Client: The target is the peptidase S59 domain of nuclear pore complex protein Nup98-Nup96 from Dictyostelium discoideum.

Target sequence: RDGYQCVPSIKELSKKTDKELSSVQGFTISRDGCGSIYFPGSTNLVALDLDDIVDIEPREVSVYKDEETKPEIGYGLNRDAVVTLENCWPKNKNGEVVKEDGTILDKYENALKKVSAKSDCGFVSYSRSNGTWVFTVKHF

Starting antibody Fv, numbered sequentially along each chain: VH: QVQLQESGAGLVKPSETLSLTCGVAGGSFFFSAYSWIRQPPGKGLEWIGEINVRGSASYNPSLKSRVTISVDTSKSQFSLKLSSVTAADTAVYYCAREGFFLDNIGALEYWGQGTLVTVSS VL: DIQMTQSPSILSASVGDRVTITCRASQSISGYLAWYQQKPGKAPTLVIYDADRLQSGVPSRFSGTESGTEFTLTISSLQPDDFATYYCQQYDDTPLTFGQGTKLEIK

Folding the sequences together gives this model.
Amino acid sequence: RDGYQCVPSIKELSKKTDKELSSVQGFTISRDGCGSIYFPGSTNLVALDLDDIVDIEPREVSVYKDEETKPEIGYGLNRDAVVTLENCWPKNKNGEVVKEDGTILDKYENALKKVSAKSDCGFVSYSRSNGTWVFTVKHF
Amino acid sequence: QVQLQESGAGLVKPSETLSLTCGVAGGSFFFSAYSWIRQPPGKGLEWIGEINVRGSASYNPSLKSRVTISVDTSKSQFSLKLSSVTAADTAVYYCAREGFFLDNIGALEYWGQGTLVTVSS
Amino acid sequence: DIQMTQSPSILSASVGDRVTITCRASQSISGYLAWYQQKPGKAPTLVIYDADRLQSGVPSRFSGTESGTEFTLTISSLQPDDFATYYCQQYDDTPLTFGQGTKLEIK
Repeated sequence: RDGYQCVPSIKELSKKTDKELSSVQGFTISRDGCGSIYFPGSTNLVALDLDDIVDIEPREVSVYKDEETKPEIGYGLNRDAVVTLENCWPKNKNGEVVKEDGTILDKYENALKKVSAKSDCGFVSYSRSNGTWVFTVKHF
Repeated sequence: QVQLQESGAGLVKPSETLSLTCGVAGGSFFFSAYSWIRQPPGKGLEWIGEINVRGSASYNPSLKSRVTISVDTSKSQFSLKLSSVTAADTAVYYCAREGFFLDNIGALEYWGQGTLVTVSS
Repeated sequence: DIQMTQSPSILSASVGDRVTITCRASQSISGYLAWYQQKPGKAPTLVIYDADRLQSGVPSRFSGTESGTEFTLTISSLQPDDFATYYCQQYDDTPLTFGQGTKLEIK
């Protein structure tokens, strides 16, 4: 799994029994330079193929791309989570990335709040120092 | 490259349900909202409603009691049902998708070609 | 609901003219305004977003401005391809609402 990391690590998870895998605390999956998904509390990872289920891309996240394999809400990874997306920056009319505090970032942060609400997500924060956008989901 | 195509019956009898499907190609669905817009012949544009990829919809209050929008992400489709139609519902129906916030902040960047639906006995 | 009032309803102009179409919002929309161009029998196409940002592929003779709740679309030197109906649309709050349209026709 290129650039992906878990907490607990894949090695640690591979040593666990099915009972232990059924209640993994604070499971987090991340991709370098893209973002992370934190699953608060206990997560059942038994028989899950994380490579098939989770996809973290620049400014994008997908859990269960294949709707036919998506479990009922509350099962597997189709549950509440905290998503962190890195390097979320707007562009000016010339296509240049804008990182300077000001009107463009004011409008961008407001747009992230609006997109969160429209996507049934809870806006948590946007860091103008590094372009980090944090939001919650009730399910995927 | 995002492409949208409306499909469905072009003729609907009064009191029946208008049903349309929009096929979506070439795009990410996670943060996008999909809209239905209609335009009666020779008149302006009216927003019908929108839906996100997880199935949560918002509707124009003027139509809310009669409209249902749904999404099927496995088929890359979203749909419109408008019940109890009358001649006033005759219009060209468009599906559209908002651009992602980096390029255009919620504006309707992508439109289907539109399909005329006529409500007639 | 946010009402969008567009003027004029019809604008006659000649190739080479500078034209301005105005749209006024019934309340602040924080610059979340788009302009669309629509030709007969075709879907609308996005011209301007966020009040003043030019959509990719749109000629630079198009520009948008914002002052309070008043928004303008300007075409600096009208070309034959620009004769169409233009709509403003706010996307600050639902329901999304359009102006009634301005038909730009050849004089």

Consultant: Every structure and effect on binding discussed here is computed, not measured.

Client: If the binder carried L:S30D, on its light chain, would binding get stronger?

Consultant: No, predicted binding stays about the same. In CDR-L1, serine and aspartate alike only graze the target's K107, so the new charge finds no firm partner. The starting design remains the current lead. Throughout, H: and L: mark the binder's heavy and light chains, and target residues have no prefix.

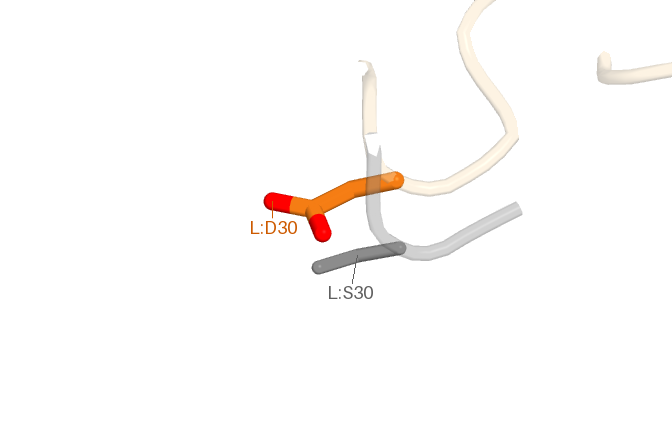
L:S30D, with the old side chain gray and the new one orange; target residues, blue in close-ups, are too distant to appear here. In every panel, a dashed line is a polar contact in that particular model; the text follows the consensus of the predictions, so the two can differ.

Client: True or false: with H:F31T+H:F101L+L:Y91E, the binder no longer binds as well as the current lead.

Consultant: True, it is predicted to bind less well. H:F31 rests against V115, W133 and F135, whereas threonine reaches only V115. H:L101 trades the phenylalanine's contacts with L112, V115 and W133 for a backbone hydrogen bond to R59, and L:E91 merely brushes K114. Poorer coverage of the hydrophobic patch may be responsible, but no mutation is isolated.

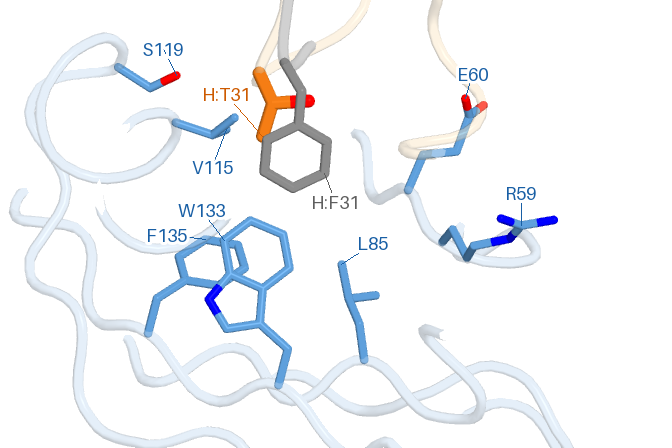
H:F31T with target residues including V115, W133 and F135.

Client: What's the likely effect of H:F31V?

Consultant: Likely no real change in predicted binding. Valine at this CDR-H1 position keeps F135 but gives up V115 and W133. New contacts from H:S28 to E60 and H:A33 to K118 may compensate. H:F31 stays.

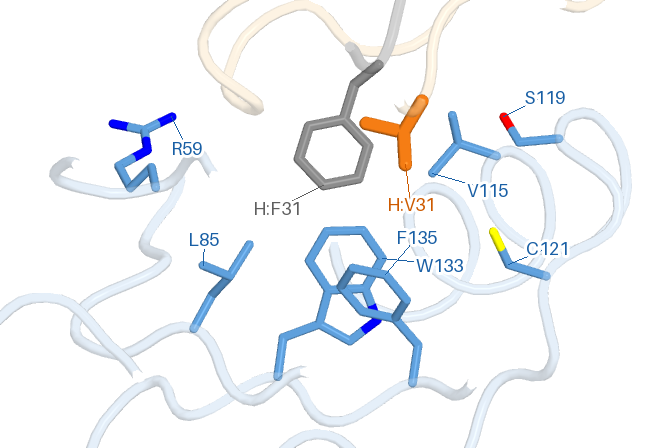
H:F31V near the target's V115, W133 and F135.

Client: After H:F30L+H:L102Y+L:R53D, does binding go down?

Consultant: Yes, modelled binding goes down, and the binder shifts on the target. H:L30 retains V61 and F135, but H:Y102 lies against K91 instead of R59 and Y108. L:D53 leaves K91 and K93 for a salt bridge with K107. The bulkier tyrosine or the charge reversal could drive the shift; this variant cannot separate them.

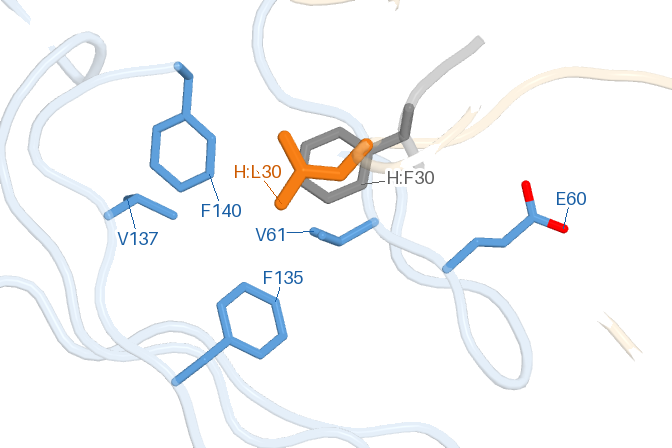
H:F30L beside the target's E60, V61, F135, V137 and F140.

Client: H:F31M+L:R53Q: keep or toss, binding-wise?

Consultant: Either, as predicted binding is essentially unaffected, so the current lead stands. Methionine is hydrophobic and flexible, and holds W133 and F135 while losing V115. Glutamine in CDR-L2 still leans on K93, and hydrogen-bonds to that residue's backbone instead of K91's. Both seem to be adequate stand-ins.

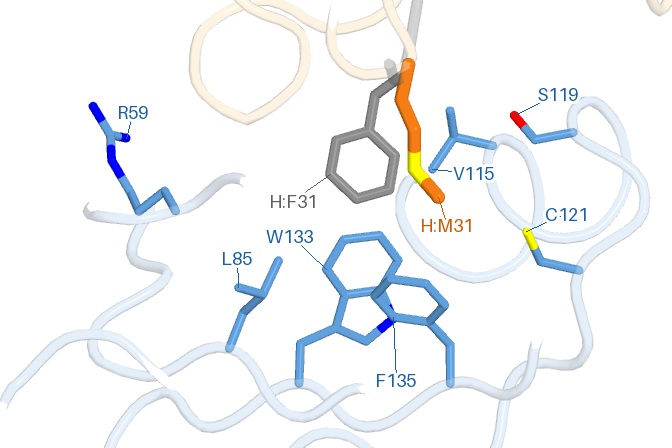
H:F31M among target residues including V115, W133 and F135.

Client: Does the H:L102D variant show enhanced affinity over the current lead?

Consultant: Yes, predicted affinity is greatly enhanced, and this becomes the current lead. The CDR-H3 leucine sits against R59 and Y108, while aspartate hardly reaches R59. Nearby, H:F100 takes over W133 from H:F101, whose backbone now hydrogen-bonds to R59. The aspartate's own contacts don't explain the gain. Perhaps a small polar residue lets the loop settle better beside the charged arginine.

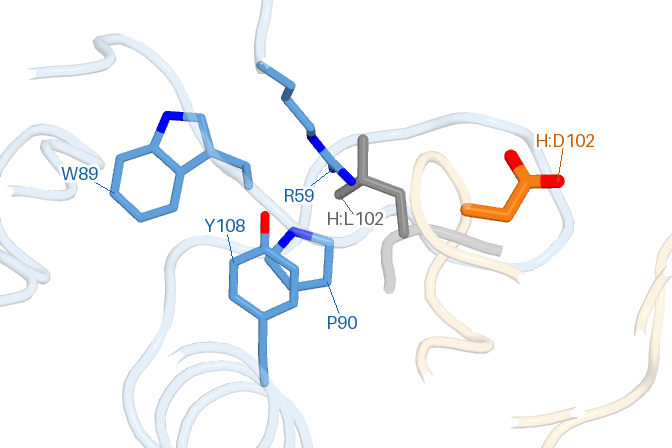
H:L102D with the target's R59, W89, P90 and Y108.

Client: If the binder carried H:A33I+L:Y32F, would binding get stronger?

Consultant: Yes, it is expected to get stronger, and both mutations join the current lead. H:A33 has no stable contact, whereas the longer isoleucine reaches K118. Without the hydroxyl, L:F32 loses hydrogen bonds to N110 and the K107 backbone, but nestles against N110, A111 and K114. Lysine's hydrocarbon stem suits nonpolar neighbours, which may explain the gain, though neither mutation can be credited alone.

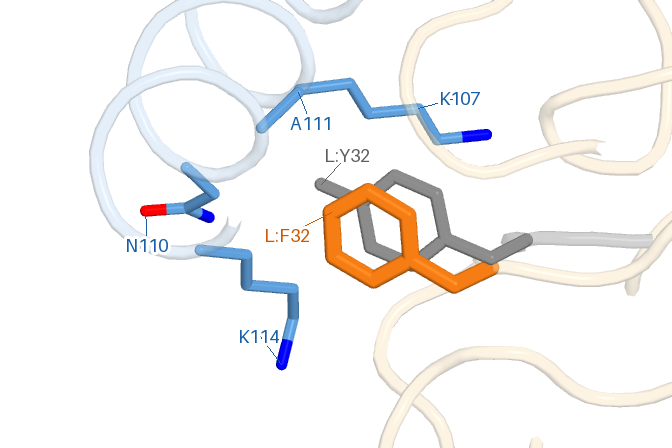
L:Y32F with the target's K107, N110, A111 and K114.

Client: True or false: H:N104P+L:D92Y+L:T94N binds less well than the current lead.

Consultant: True, computed binding is weaker. L:Y92 loses the salt bridge to K114, and L:N94 only skims K118. H:104 has no lasting target contact before or after, yet H:F100 and H:F101 both lose backbone hydrogen bonds to R59. Proline restricts the backbone, so it may distort CDR-H3.

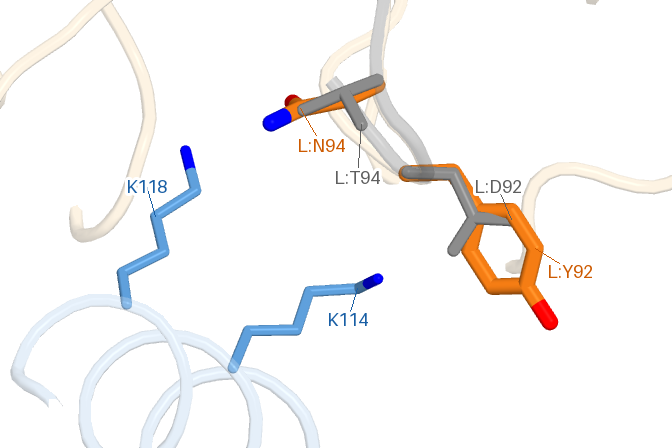
L:D92Y+L:T94N with the target's K114 and K118.

Client: What's the likely effect of L:D92Y alone?

Consultant: Likely no real change in modelled binding, so L:D92 stays. Tyrosine in CDR-L3 preserves the backbone hydrogen bond to K114 and replaces the salt bridge with packing. That suggests the previous loss comes from the other mutations or their combination.

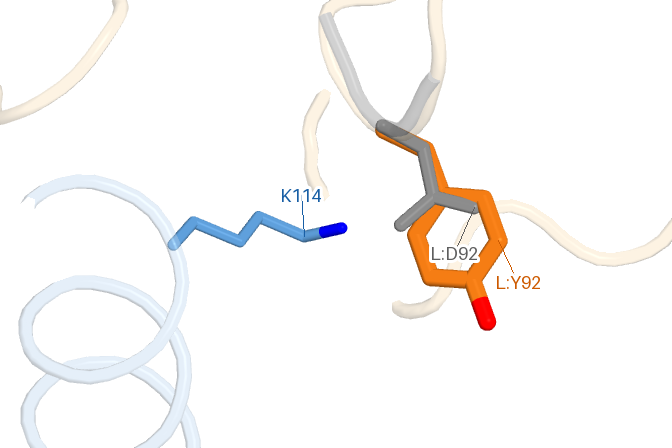
L:D92Y beside the target's K114.

Client: Does binding drop after H:F29G+H:D102S?

Consultant: No, it is predicted to stay level, and neither mutation is adopted. Glycine gives up most of the contact between H:F29 and E60, while H:S102 makes a backbone hydrogen bond to R59. A negative charge at H:102 therefore looks unnecessary; being small and polar may be enough.

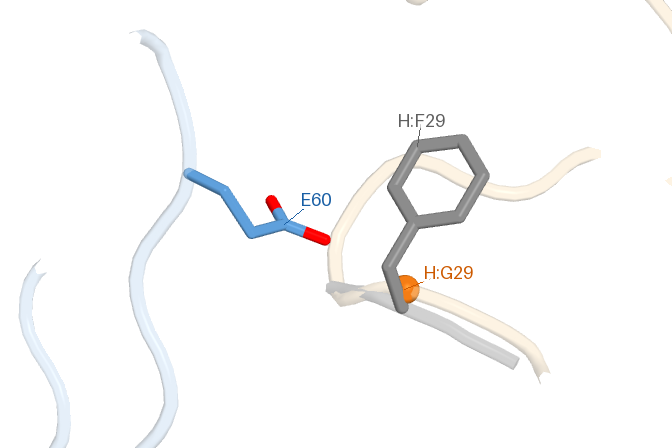
H:F29G beside the target's E60.

Client: H:F29G+L:D92Y: keep or toss?

Consultant: Either. Expected binding is about equal, and the current lead is unchanged. The E60 contact fades again, tyrosine lies along K114 in place of the salt bridge, and L:R53 loses its hydrogen bond to K91. None of these appears decisive.

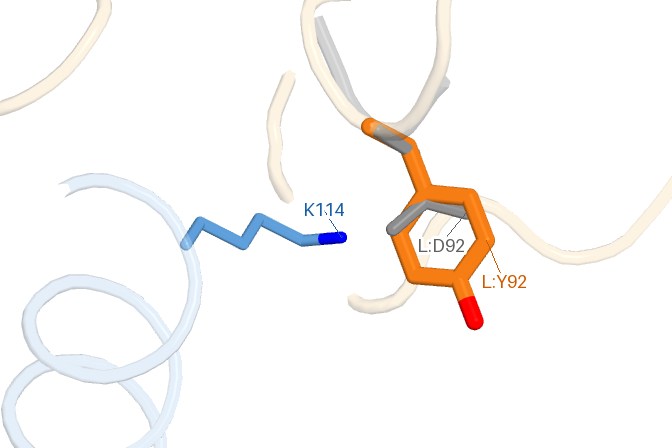
L:D92Y next to the target's K114.

Client: Does H:F29G+H:F101Y+L:D92Y show enhanced affinity?

Consultant: No, predicted affinity is comparable, so nothing carries forward. H:G29 and L:Y92 behave as before. H:Y101 keeps the backbone hydrogen bond to R59 and adds a hydrogen bond to E60, while H:F30 loses V137. A new hydrogen bond often buys little, because both partners must give up water.

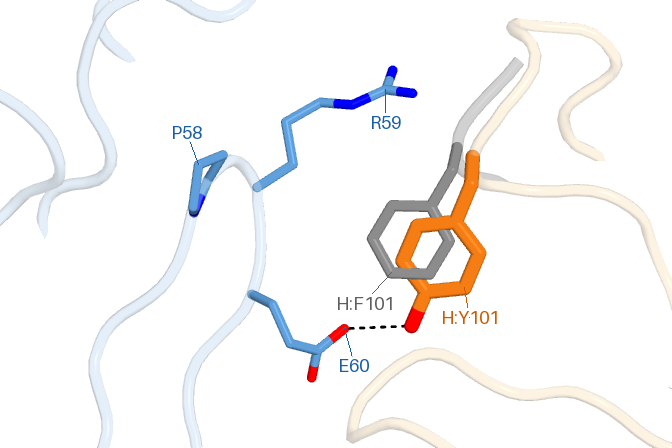
H:F101Y with the target's P58, R59 and E60.

Client: With H:F101T+L:R53Y+L:T94N, would binding get stronger?

Consultant: Yes, slightly, in the prediction, and all three enter the current lead. H:T101 maintains the backbone bond to R59 without a ring. L:Y53 exchanges arginine's contacts with K91 and I104 for packing against N92 and K93, and L:D52 gains a salt bridge to K93. L:N94 just brushes K118. The fit around K93 may help, although individual contributions are unresolved.

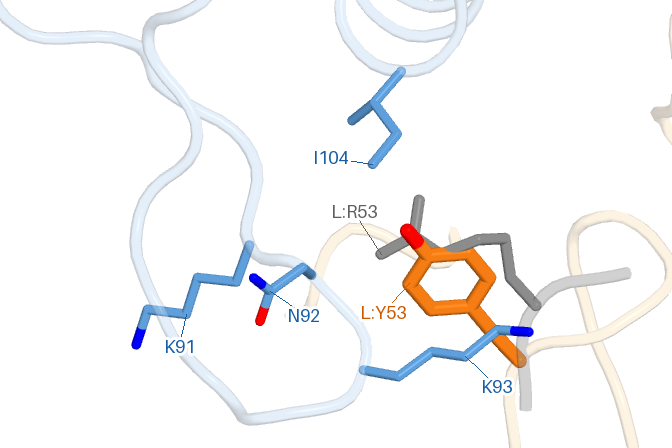
L:R53Y with the target's K91, N92, K93 and I104.

Client: True or false: with H:S56H+L:S30Y, the binder falls behind the current lead.

Consultant: False; it is predicted to bind about as well. Histidine in CDR-H2 keeps serine's hydrogen bond to D120 and adds packing there, while L:Y30 scarcely meets K107. Gains and losses elsewhere seem to cancel, and neither mutation is kept.

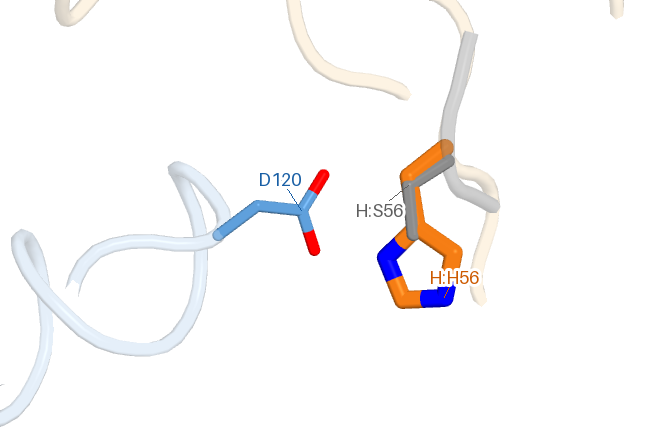
H:S56H beside the target's D120.

Client: Which design comes out best overall?

Consultant: The one carrying H:A33I+H:F101T+H:L102D+L:Y32F+L:R53Y+L:T94N. It is predicted to bind far better than the start, with a confidently modelled interface.

Its sequence: VH: QVQLQESGAGLVKPSETLSLTCGVAGGSFFFSIYSWIRQPPGKGLEWIGEINVRGSASYNPSLKSRVTISVDTSKSQFSLKLSSVTAADTAVYYCAREGFTDDNIGALEYWGQGTLVTVSS VL: DIQMTQSPSILSASVGDRVTITCRASQSISGFLAWYQQKPGKAPTLVIYDADYLQSGVPSRFSGTESGTEFTLTISSLQPDDFATYYCQQYDDNPLTFGQGTKLEIK

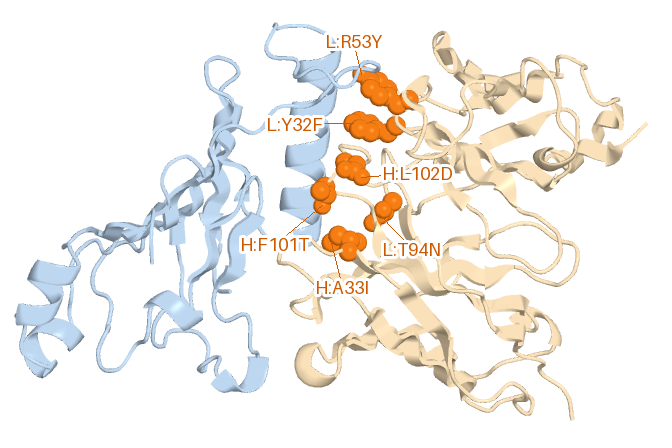
The final complex, with the target pale blue, the binder pale orange and side chains that differ from the start as orange spheres.

Client: What does this target want from a binder?

Consultant: The predictions favor hydrophobic side chains at H:30, H:31 and H:100, covering V61, V115, W133 and F135. Phenylalanine fills all three, though valine or methionine also serves at H:31. Around the target's lysines, they favor nonpolar packing alongside acids: H:I33 with H:E50 and H:E98 at K118, L:F32 with L:D92 at K114, and, more tentatively, L:Y53 with L:D52 at K93. The acid at L:92 can give way to tyrosine. H:N52 and H:S56 supply hydrogen bonds to D120.

Above all, they favor a small polar residue at H:102, with the neighbouring backbone hydrogen-bonded to R59; in that setting, H:101 needs no ring. Avoid leucine at H:102. On the weaker evidence of combined mutations, also avoid tyrosine there, aspartate at L:53, proline at H:104, and stripping several contacts from the hydrophobic patch at once.